Scientist: How does an antibody grip a surface where acidic and basic side chains crowd together beside hydrophobic patches? That is the problem at this site on the PH domain of mouse Rho guanine nucleotide exchange factor 6.

The target sequence is: DIKTLGNVIFMSQVVMQHGACEEKEERYFLLFSSVLIMLSASPRMSGFMYQGKIPIAGMVVNRLDEIEGSDCMFEITGSTVERIVVHCNNNQDFQEWMEQLNRLTK

The starting antibody Fv is: VH: QVQLVQSGAEVKKPGASVKVSCKASGYTSTDDIIHWVRQAPGQGLEWMGRIYVKDGETKYAPRLQDRVTMTRDTSTSTVYMELSSLRSEDTAVYYCARRELYNRLYWGQGTTVTVSS VL: DVVMTQSPLSLPVTLGQPASISCKSSQSLVDFFGTNRLNWFQQRPGQSPRRLIYEASKLDSGVPDRFSGSGSGTDFTLKISRVEAEDVGVYYCMQRYVSPYTFGQGTRLEIK

Folding the sequences together gives this model.
């Protein structure tokens, strides 16, 4: 399945919040030209578990780093996805996500 | 292996406050989320809230929101839950639970808080 | 608040026989990605709770294979294929779909 998506453009570990609960959850985001794949590590340490995908088509990405207390954060919205807030581990990852997602969505 | 050790049992009068600590030993991460859950005698479990260790962000159960405060001290790997304006209904065992890397979940031993006149 | 209703509340079981516990939520627990935000916990007498199942059907670390979870949406089931003496305790379902997270009333499992 992943082999049909082409090369991974960028990947990193992030902390994600979504839905009404807004609970923070660790994810590995894998970016392809047409889709963003989300994985999580298994508590039984048997590898990664698929957690979902977000099509690039229709995706809206907004930086949140201008809001006090929201450094290295962005949000993903759009008609096909419930709002997701993404916390990057560092500024380098944040800038790369912004560059790549902006290129793919604009 | 990570262990969570909570502070000892407390006896309080109505109207007082209690502050329960939950200290992690061993490996810890600022990405941890600490939940607090209480259990009144003979009753079920009640979620009180949680704190994200990295930035201190909290989310509280609405029914306790006016009386509960959760804080952390990353230098000592300790989180605190303070409940004010205590009532007899607050008599319970208070548990901390830490969700860590790989979605593992660890519980403290519980802290008995008794509120009596 | 999401109301979680368990049945039965008391469950006597003969050692070695299967046990089944039902949990119903007042609203769907399925998130946007299709994940059921439902956990099962076990609390043995005098002990802290222990998570058995997360995301409705996934076994937590160290939990024996005789435990399983199933269901989706609003209806969930915890099963024990063969009850052992160590399984005595109270079992809780908990939704973590929306704050405040809420537990069922508990099902007390006893050996008979």
């Amino acid at each position: 399945d992943i082999k049909t998506l082409g090369n991974v453009i960028f990947m990193s570990q992030v902390v994600m919040q979504h839905g009404a609960c807004e609970e923070k959850e660790e994810r590995y985001f894998l970016l392809f030209s047409s889709v963003l794949i989300m994985l999580s590590a298994s508590p039984r340490m048997s590898g990664f578990m698929y957690q979902g995908k977000i099509p690039i088509a229709g995706m809206v990405v907004n930086r949140l780093d201008e809001i006090e207390g929201s450094d290295c954060m962005f949000e993903i919205t759009g008609s096909t996805v419930e709002r997701i807030v993404v916390h990057c581990n560092n500024n380098q990852d944040f800038q790369e996500w912004m560059e790549q997602l902006n290129r793919l969505t604009k | 292996q990570v262990q969570l050790v909570q502070s000892g049992a407390e006896v309080k009068k109505p109207g007082a406050s209690v502050k329960v600590s939950c200290k992690a030993s061993g490996y810890t991460s600022t990405d941890d989320i600490i939940h607090w859950v209480r259990q009144a005698p003979g009753q079920g479990l009640e979620w009180m809230g949680r704190i994200y260790v990295k930035d201190g962000e909290t989310k509280y159960a609405p029914r306790l929101q006016d009386r509960v405060t959760m804080t952390r001290d990353t230098s000592t790997s300790t989180v605190y839950m303070e409940l004010s304006s205590l009532r007899s209904e607050d008599t319970a065992v208070y548990y901390c639970a830490r969700r860590e890397l790989y979605n593992r979940l660890y519980w403290g031993q519980g802290t008995t808080v008794t509120v009596s006149s | 608040d999401v109301v979680m209703t368990q049945s039965p509340l008391s469950l006597p079981v003969t050692l070695g026989q299967p046990a089944s516990i039902s949990c119903k939520s007042s609203q769907s627990l399925v998130d946007f990605f299709g994940t059921n935000r439902l956990n099962w916990f076990q609390q043995r007498p005098g002990q802290s709770p222990r998570r058995l199942i997360y995301e409705a059907s996934k076994l937590d670390s160290g939990v024996p294979d005789r435990f399983s979870g199933s269901g989706s949406g609003t209806d969930f089931t915890l099963k024990i294929s063969r009850v052992e003496a160590e399984d005595v305790g109270v079992y809780y379902c908990m939704q973590r779909y929306v704050s405040p997270y809420t537990f069922g009333q508990g099902t007390r499992l006893e050996i008979k």

Colleague: All the structures and binding changes here come from computational prediction, and none from laboratory measurement. Numbering runs sequentially along each chain. H: and L: mark the binder's heavy and light chains, and target residues have no prefix. Each mutant is built on the best design so far, the baseline, and compared with it.

Scientist: What does L:Y101V do in CDR-L3?

Colleague: It is predicted to bind far more weakly. In the baseline, the tyrosine lies against the target's E23 and hydrogen bonds to it. Valine is shorter and has no hydroxyl, so it probably can do neither, though the mutant has no reliable modelled pose to confirm that.

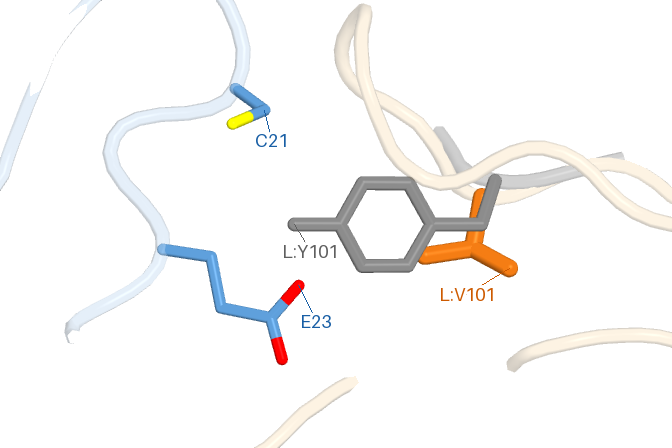
L:Y101V is overlaid on the baseline pose near C21 and E23, with the old side chain gray, the new one orange and target residues blue. Here and below, any dashes link polar atoms that lie close in one sampled model; a bond that most other predictions lack is treated as absent in the text.

Scientist: And H:E57T, in CDR-H2?

Colleague: Predicted binding is greatly reduced. The glutamate forms a salt bridge with K24, which a short, neutral threonine cannot supply. Losing that charge pair is a plausible cause, but where the mutant sits on the target is uncertain.

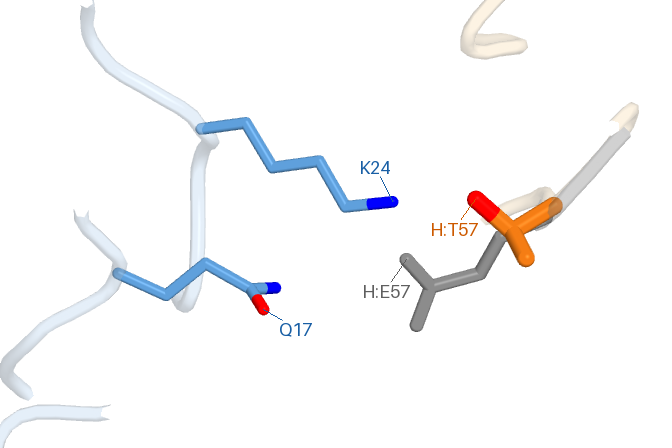
H:E57T is overlaid on the baseline pose beside the target's Q17 and K24.

Scientist: Back in CDR-L3, what about L:Y101R?

Colleague: That is computed to be strongly unfavorable, and no dependable complex emerges. Arginine might seem a natural partner for E23, yet it fails to replace the tyrosine's packing and hydrogen bond. Taken with valine, this suggests that the position needs a ring holding a donor in the right place.

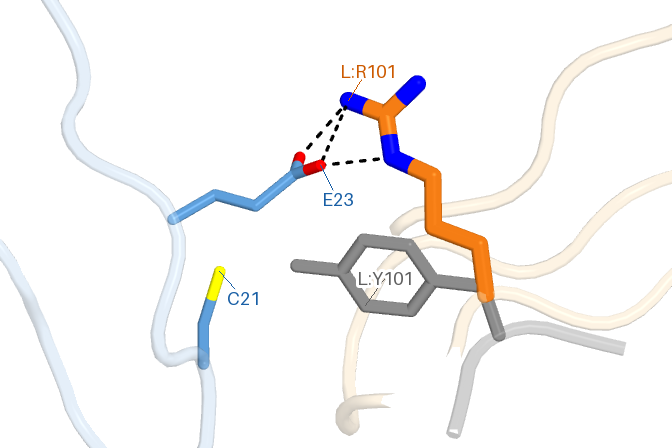
L:Y101R is shown with the target's C21 and E23.

Scientist: How does H:Y52Q fare in CDR-H2?

Colleague: It is expected to hurt badly. The tyrosine rests against K24, and an aromatic face suits lysine's long hydrocarbon stem and positive tip. Flexible, polar glutamine presumably offers a poorer surface, although the mutant's contacts cannot be assigned with confidence.

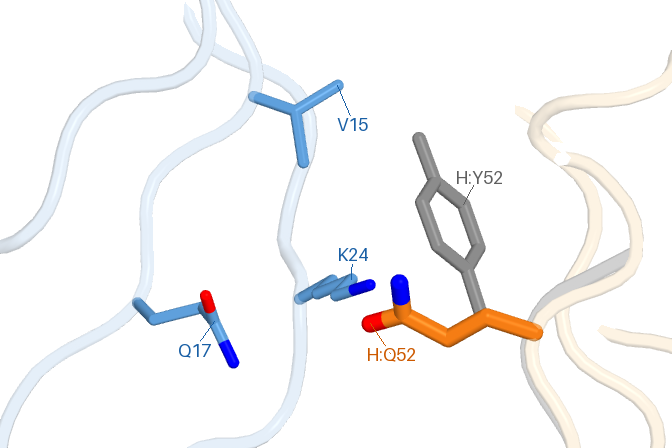
H:Y52Q is overlaid on the baseline pose near the target's V15, Q17 and K24.

Scientist: What happens with L:E55L in CDR-L2?

Colleague: It is predicted to destabilize the complex severely. The glutamate only grazes Q51, and the mutant cannot be placed reliably, so the contacts do not explain a loss this large.

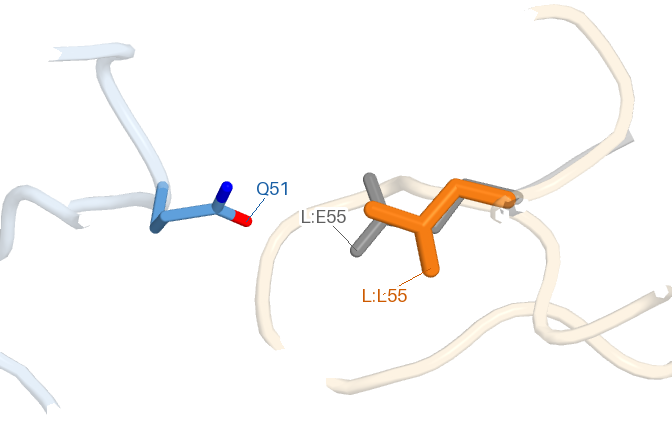
L:E55L is overlaid on the baseline pose next to the target's Q51.

Scientist: And L:F32K, in CDR-L1?

Colleague: The mutant is predicted to bind much more weakly, with no clear docking arrangement. The phenylalanine covers T80, V81 and E82 in a target loop. Lysine could in principle pair with E82, but the broad nonpolar contact of the ring appears to matter more.

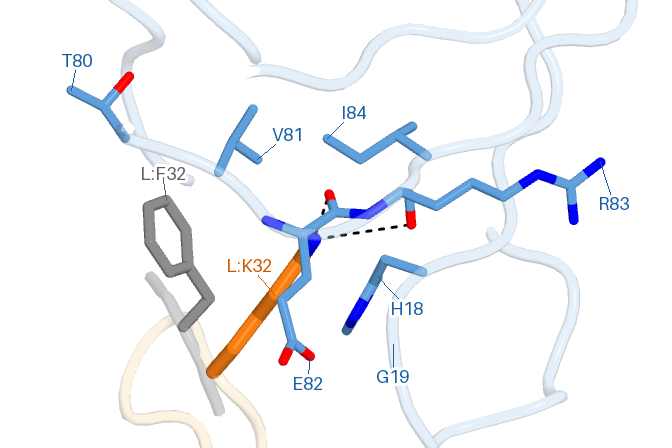
L:F32K is shown with the target's H18, G19 and the stretch from T80 to I84.

Scientist: What does H:R104W do in CDR-H3?

Colleague: Predicted binding is sharply reduced, so the starting design remains the baseline. Arginine lies along P43 and M45. Those nonpolar neighbors might seem to suit tryptophan, but its rigid bulk may not fit where a flexible chain does. Without a trustworthy pose, that remains a guess.

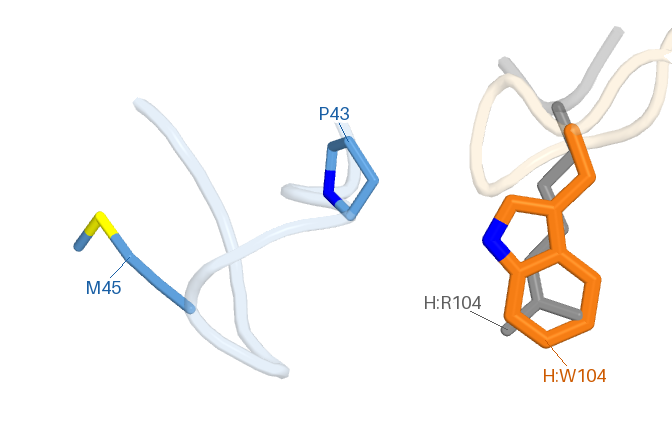
H:R104W is shown beside the target's P43 and M45.

Scientist: What about the framework mutation L:Y54F?

Colleague: It is predicted to bind more tightly and becomes the baseline. Both rings contact P43 and M49, and removing the hydroxyl may suit that nonpolar patch. Elsewhere, L:R37 gains a hydrogen bond to H18 while H:R104 loses contact with M45, so the benefit could also be indirect.

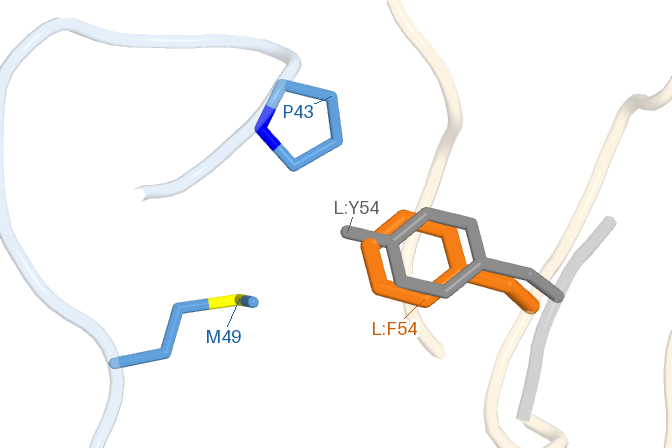
L:Y54F is shown with the target's P43 and M49.

Scientist: How does H:I33Y turn out in CDR-H1?

Colleague: It is computed to be strongly favorable and is carried forward. Isoleucine hardly reaches E23 and K24 in the baseline. Tyrosine presses against both and hydrogen bonds to the K24 backbone, while H:L101 gains contact with E25. The longer side chain seems to fill a gap and anchor the target loop through its hydroxyl.

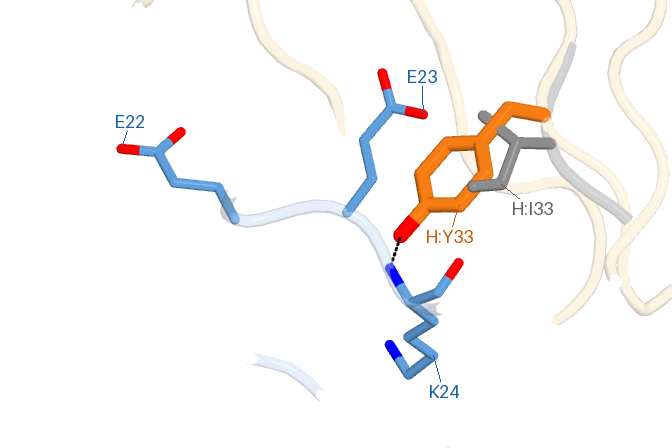
H:I33Y is shown against the target's E22, E23 and K24.

Scientist: And L:K58I, in CDR-L2?

Colleague: Predicted binding is essentially unchanged, so the lysine stays. It touches M49, whereas isoleucine touches both M49 and P43. Meanwhile, H:L101 loses its packing against E25 and E26, which may offset the added hydrophobic contact.

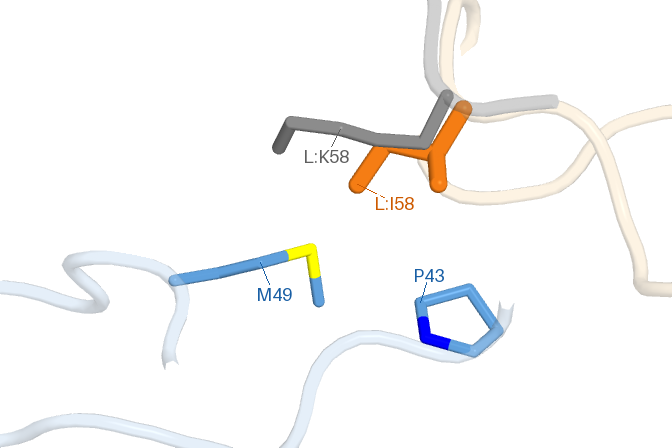
L:K58I is shown near the target's P43 and M49.

Scientist: Returning to CDR-H1, what does H:Y33M do?

Colleague: It is expected to hurt a great deal. Methionine still contacts E23 and K24 but loses the backbone hydrogen bond, and H:L101 comes away from V15 and E25. New salt bridges from H:D55 and H:E57 to K24 do not compensate, nor does a hydrogen bond from H:R50 to the E22 backbone. Since isoleucine also does poorly, tyrosine's ring and hydroxyl probably offer something that hydrophobicity alone cannot.

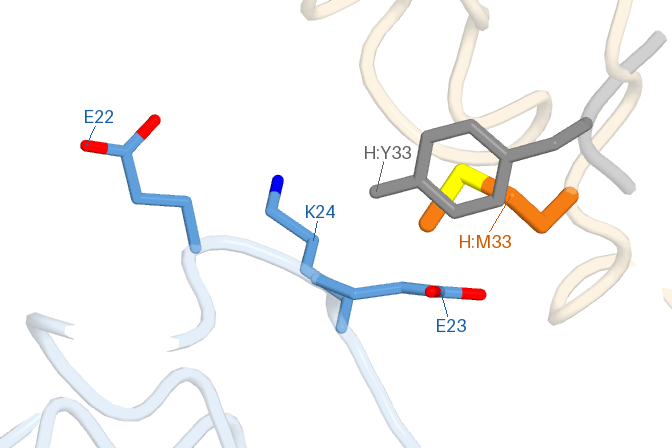
H:Y33M is shown with the target's E22, E23 and K24.

Scientist: What about L:F33L in CDR-L1?

Colleague: It is computed to be about neutral and is not kept. Phenylalanine nestles among H18, M38, I54, V81 and I84. Leucine holds on to H18, M38 and I54, while neighboring L:F32 picks up H18 and I84 and gives up T80. H:L101 also loses packing against E25 and E26. A smaller hydrophobic residue seems adequate here, perhaps because its neighbor partly covers for it.

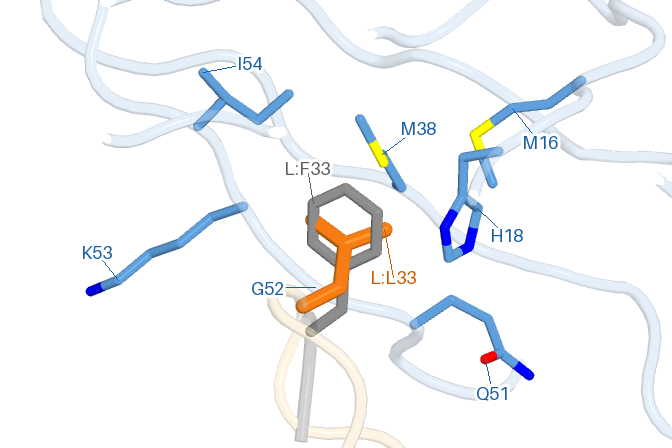
L:F33L is shown among target residues including H18, M38 and I54.

Scientist: How does L:R96K fare in CDR-L3?

Colleague: Predicted binding stays about the same, and the baseline keeps arginine. Arginine forms salt bridges with E23 and E25, while lysine retains only the one with E23. A positive charge beside E23 may be enough.

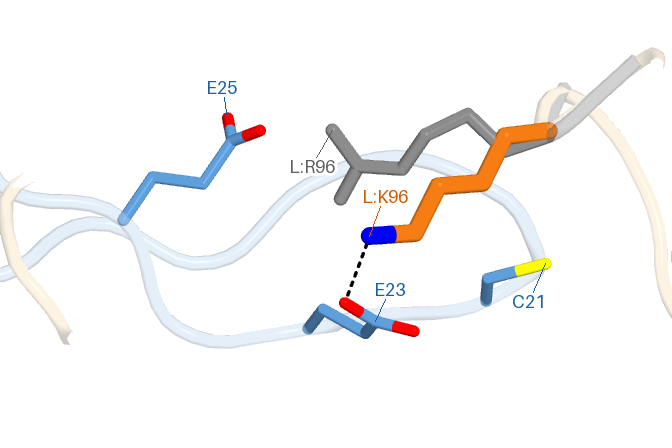
L:R96K is shown with the target's C21, E23 and E25.

Scientist: And H:Y102S, in CDR-H3?

Colleague: It is predicted to stabilize the complex and joins the baseline. Tyrosine leans on E26, whereas serine only brushes E26 and A41. H:L101 loses packing against E25 and E26, but H:R104 now settles against P43 and hydrogen bonds to its backbone. The small side chain may give the loop room to seat differently.

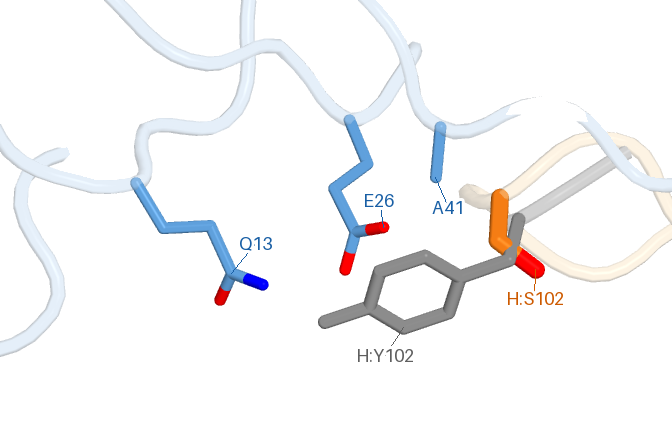
H:Y102S is shown near the target's Q13, E26 and A41.

Scientist: Next door, what does H:L101D do?

Colleague: That mutant is predicted to bind far more weakly. Leucine contacts V15 and K24, and its backbone hydrogen bonds to that of E26. Aspartate merely skims E26 and P43, and both H:R104 and L:F54 lose their hold on P43. H:D55 and H:E57 gain salt bridges to K24, and H:R50 bonds to the C21 backbone, without making up the loss. Replacing a hydrophobic anchor with a negative charge near an acidic strand likely displaces the loop.

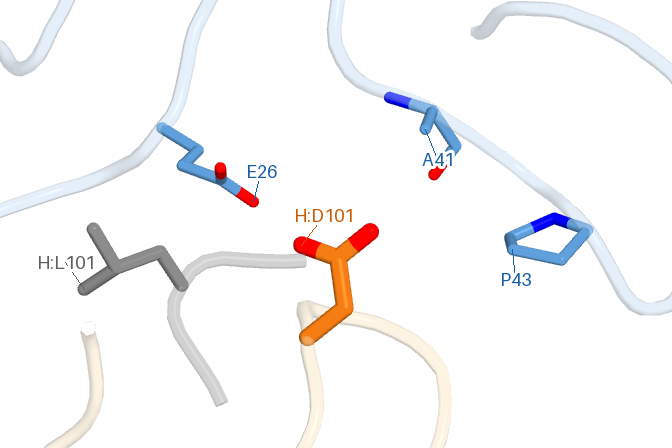
H:L101D is shown near the target's E26, A41 and P43, with the baseline binder overlaid on the mutant's pose.

Scientist: What happens with L:F54Y, which restores the framework tyrosine?

Colleague: Predicted binding is about unchanged, so phenylalanine stays. Tyrosine keeps the contact with P43 but loses that with M49. The earlier advantage of phenylalanine therefore seems to depend on the surrounding design, and is no general rule against a hydroxyl here.

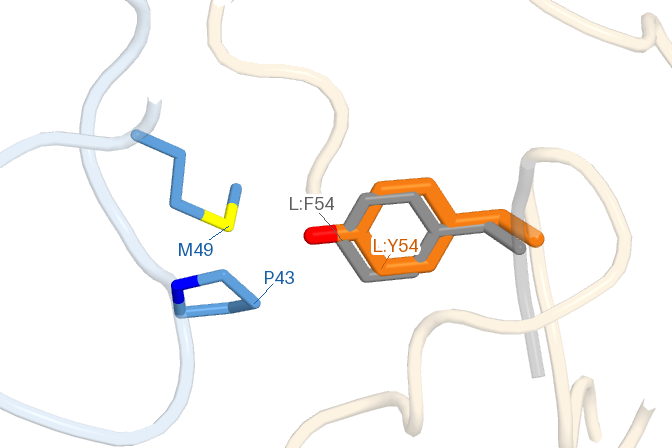
L:F54Y is shown beside the target's P43 and M49.

Scientist: And L:R37N, in CDR-L1?

Colleague: It is expected to make little difference, and arginine is retained. Arginine hydrogen bonds to H18 and pairs with E25, but also sits near the positive R27. Asparagine makes no persistent target contact. Relief from that repulsion may balance the lost attractions.

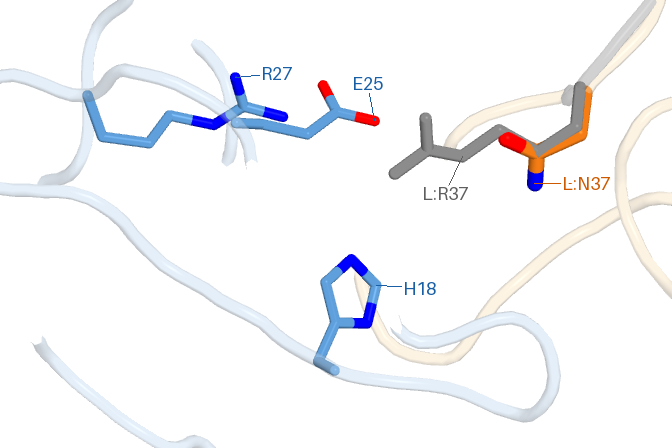
L:R37N is shown with the target's H18, E25 and R27.

Scientist: Which design comes out best overall?

Colleague: The one combining L:Y54F, H:I33Y and H:Y102S. It is predicted to bind much more tightly than the start, with a confidently modelled interface.

Its sequence is: VH: QVQLVQSGAEVKKPGASVKVSCKASGYTSTDDYIHWVRQAPGQGLEWMGRIYVKDGETKYAPRLQDRVTMTRDTSTSTVYMELSSLRSEDTAVYYCARRELSNRLYWGQGTTVTVSS VL: DVVMTQSPLSLPVTLGQPASISCKSSQSLVDFFGTNRLNWFQQRPGQSPRRLIFEASKLDSGVPDRFSGSGSGTDFTLKISRVEAEDVGVYYCMQRYVSPYTFGQGTRLEIK

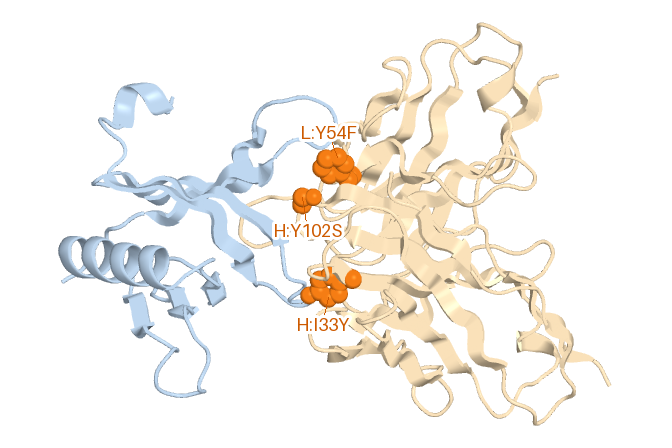
The final complex is shown with the target pale blue, the binder pale orange and the side chains that differ from the start as orange spheres.

Scientist: So what does this target want from a binder?

Colleague: The predictions favor tyrosines around E23 and K24, with H:Y33 bonding to the loop backbone, H:Y52 lying against the lysine and L:Y101 bonding to the glutamate. Positive partners for E23 come from H:R50, H:R99 and L:R96, where lysine also serves. In CDR-H3, they favor hydrophobic H:L101 against V15, a small residue at H:102 and arginine over tryptophan at H:104. On the light chain, L:F32 covers the loop around V81, L:33 accepts phenylalanine or leucine near M38 and I54, and L:54 presents an aromatic ring to P43.

The predictions argue against replacing those tyrosines, or introducing charge at H:101, L:32 or L:101, even when an opposite charge lies nearby. They also favor keeping H:E57 and L:E55, although the H:E57 salt bridge is absent from the final model. Extra salt bridges do not rescue the mutants that lose close packing and backbone hydrogen bonds, so fit appears to come first.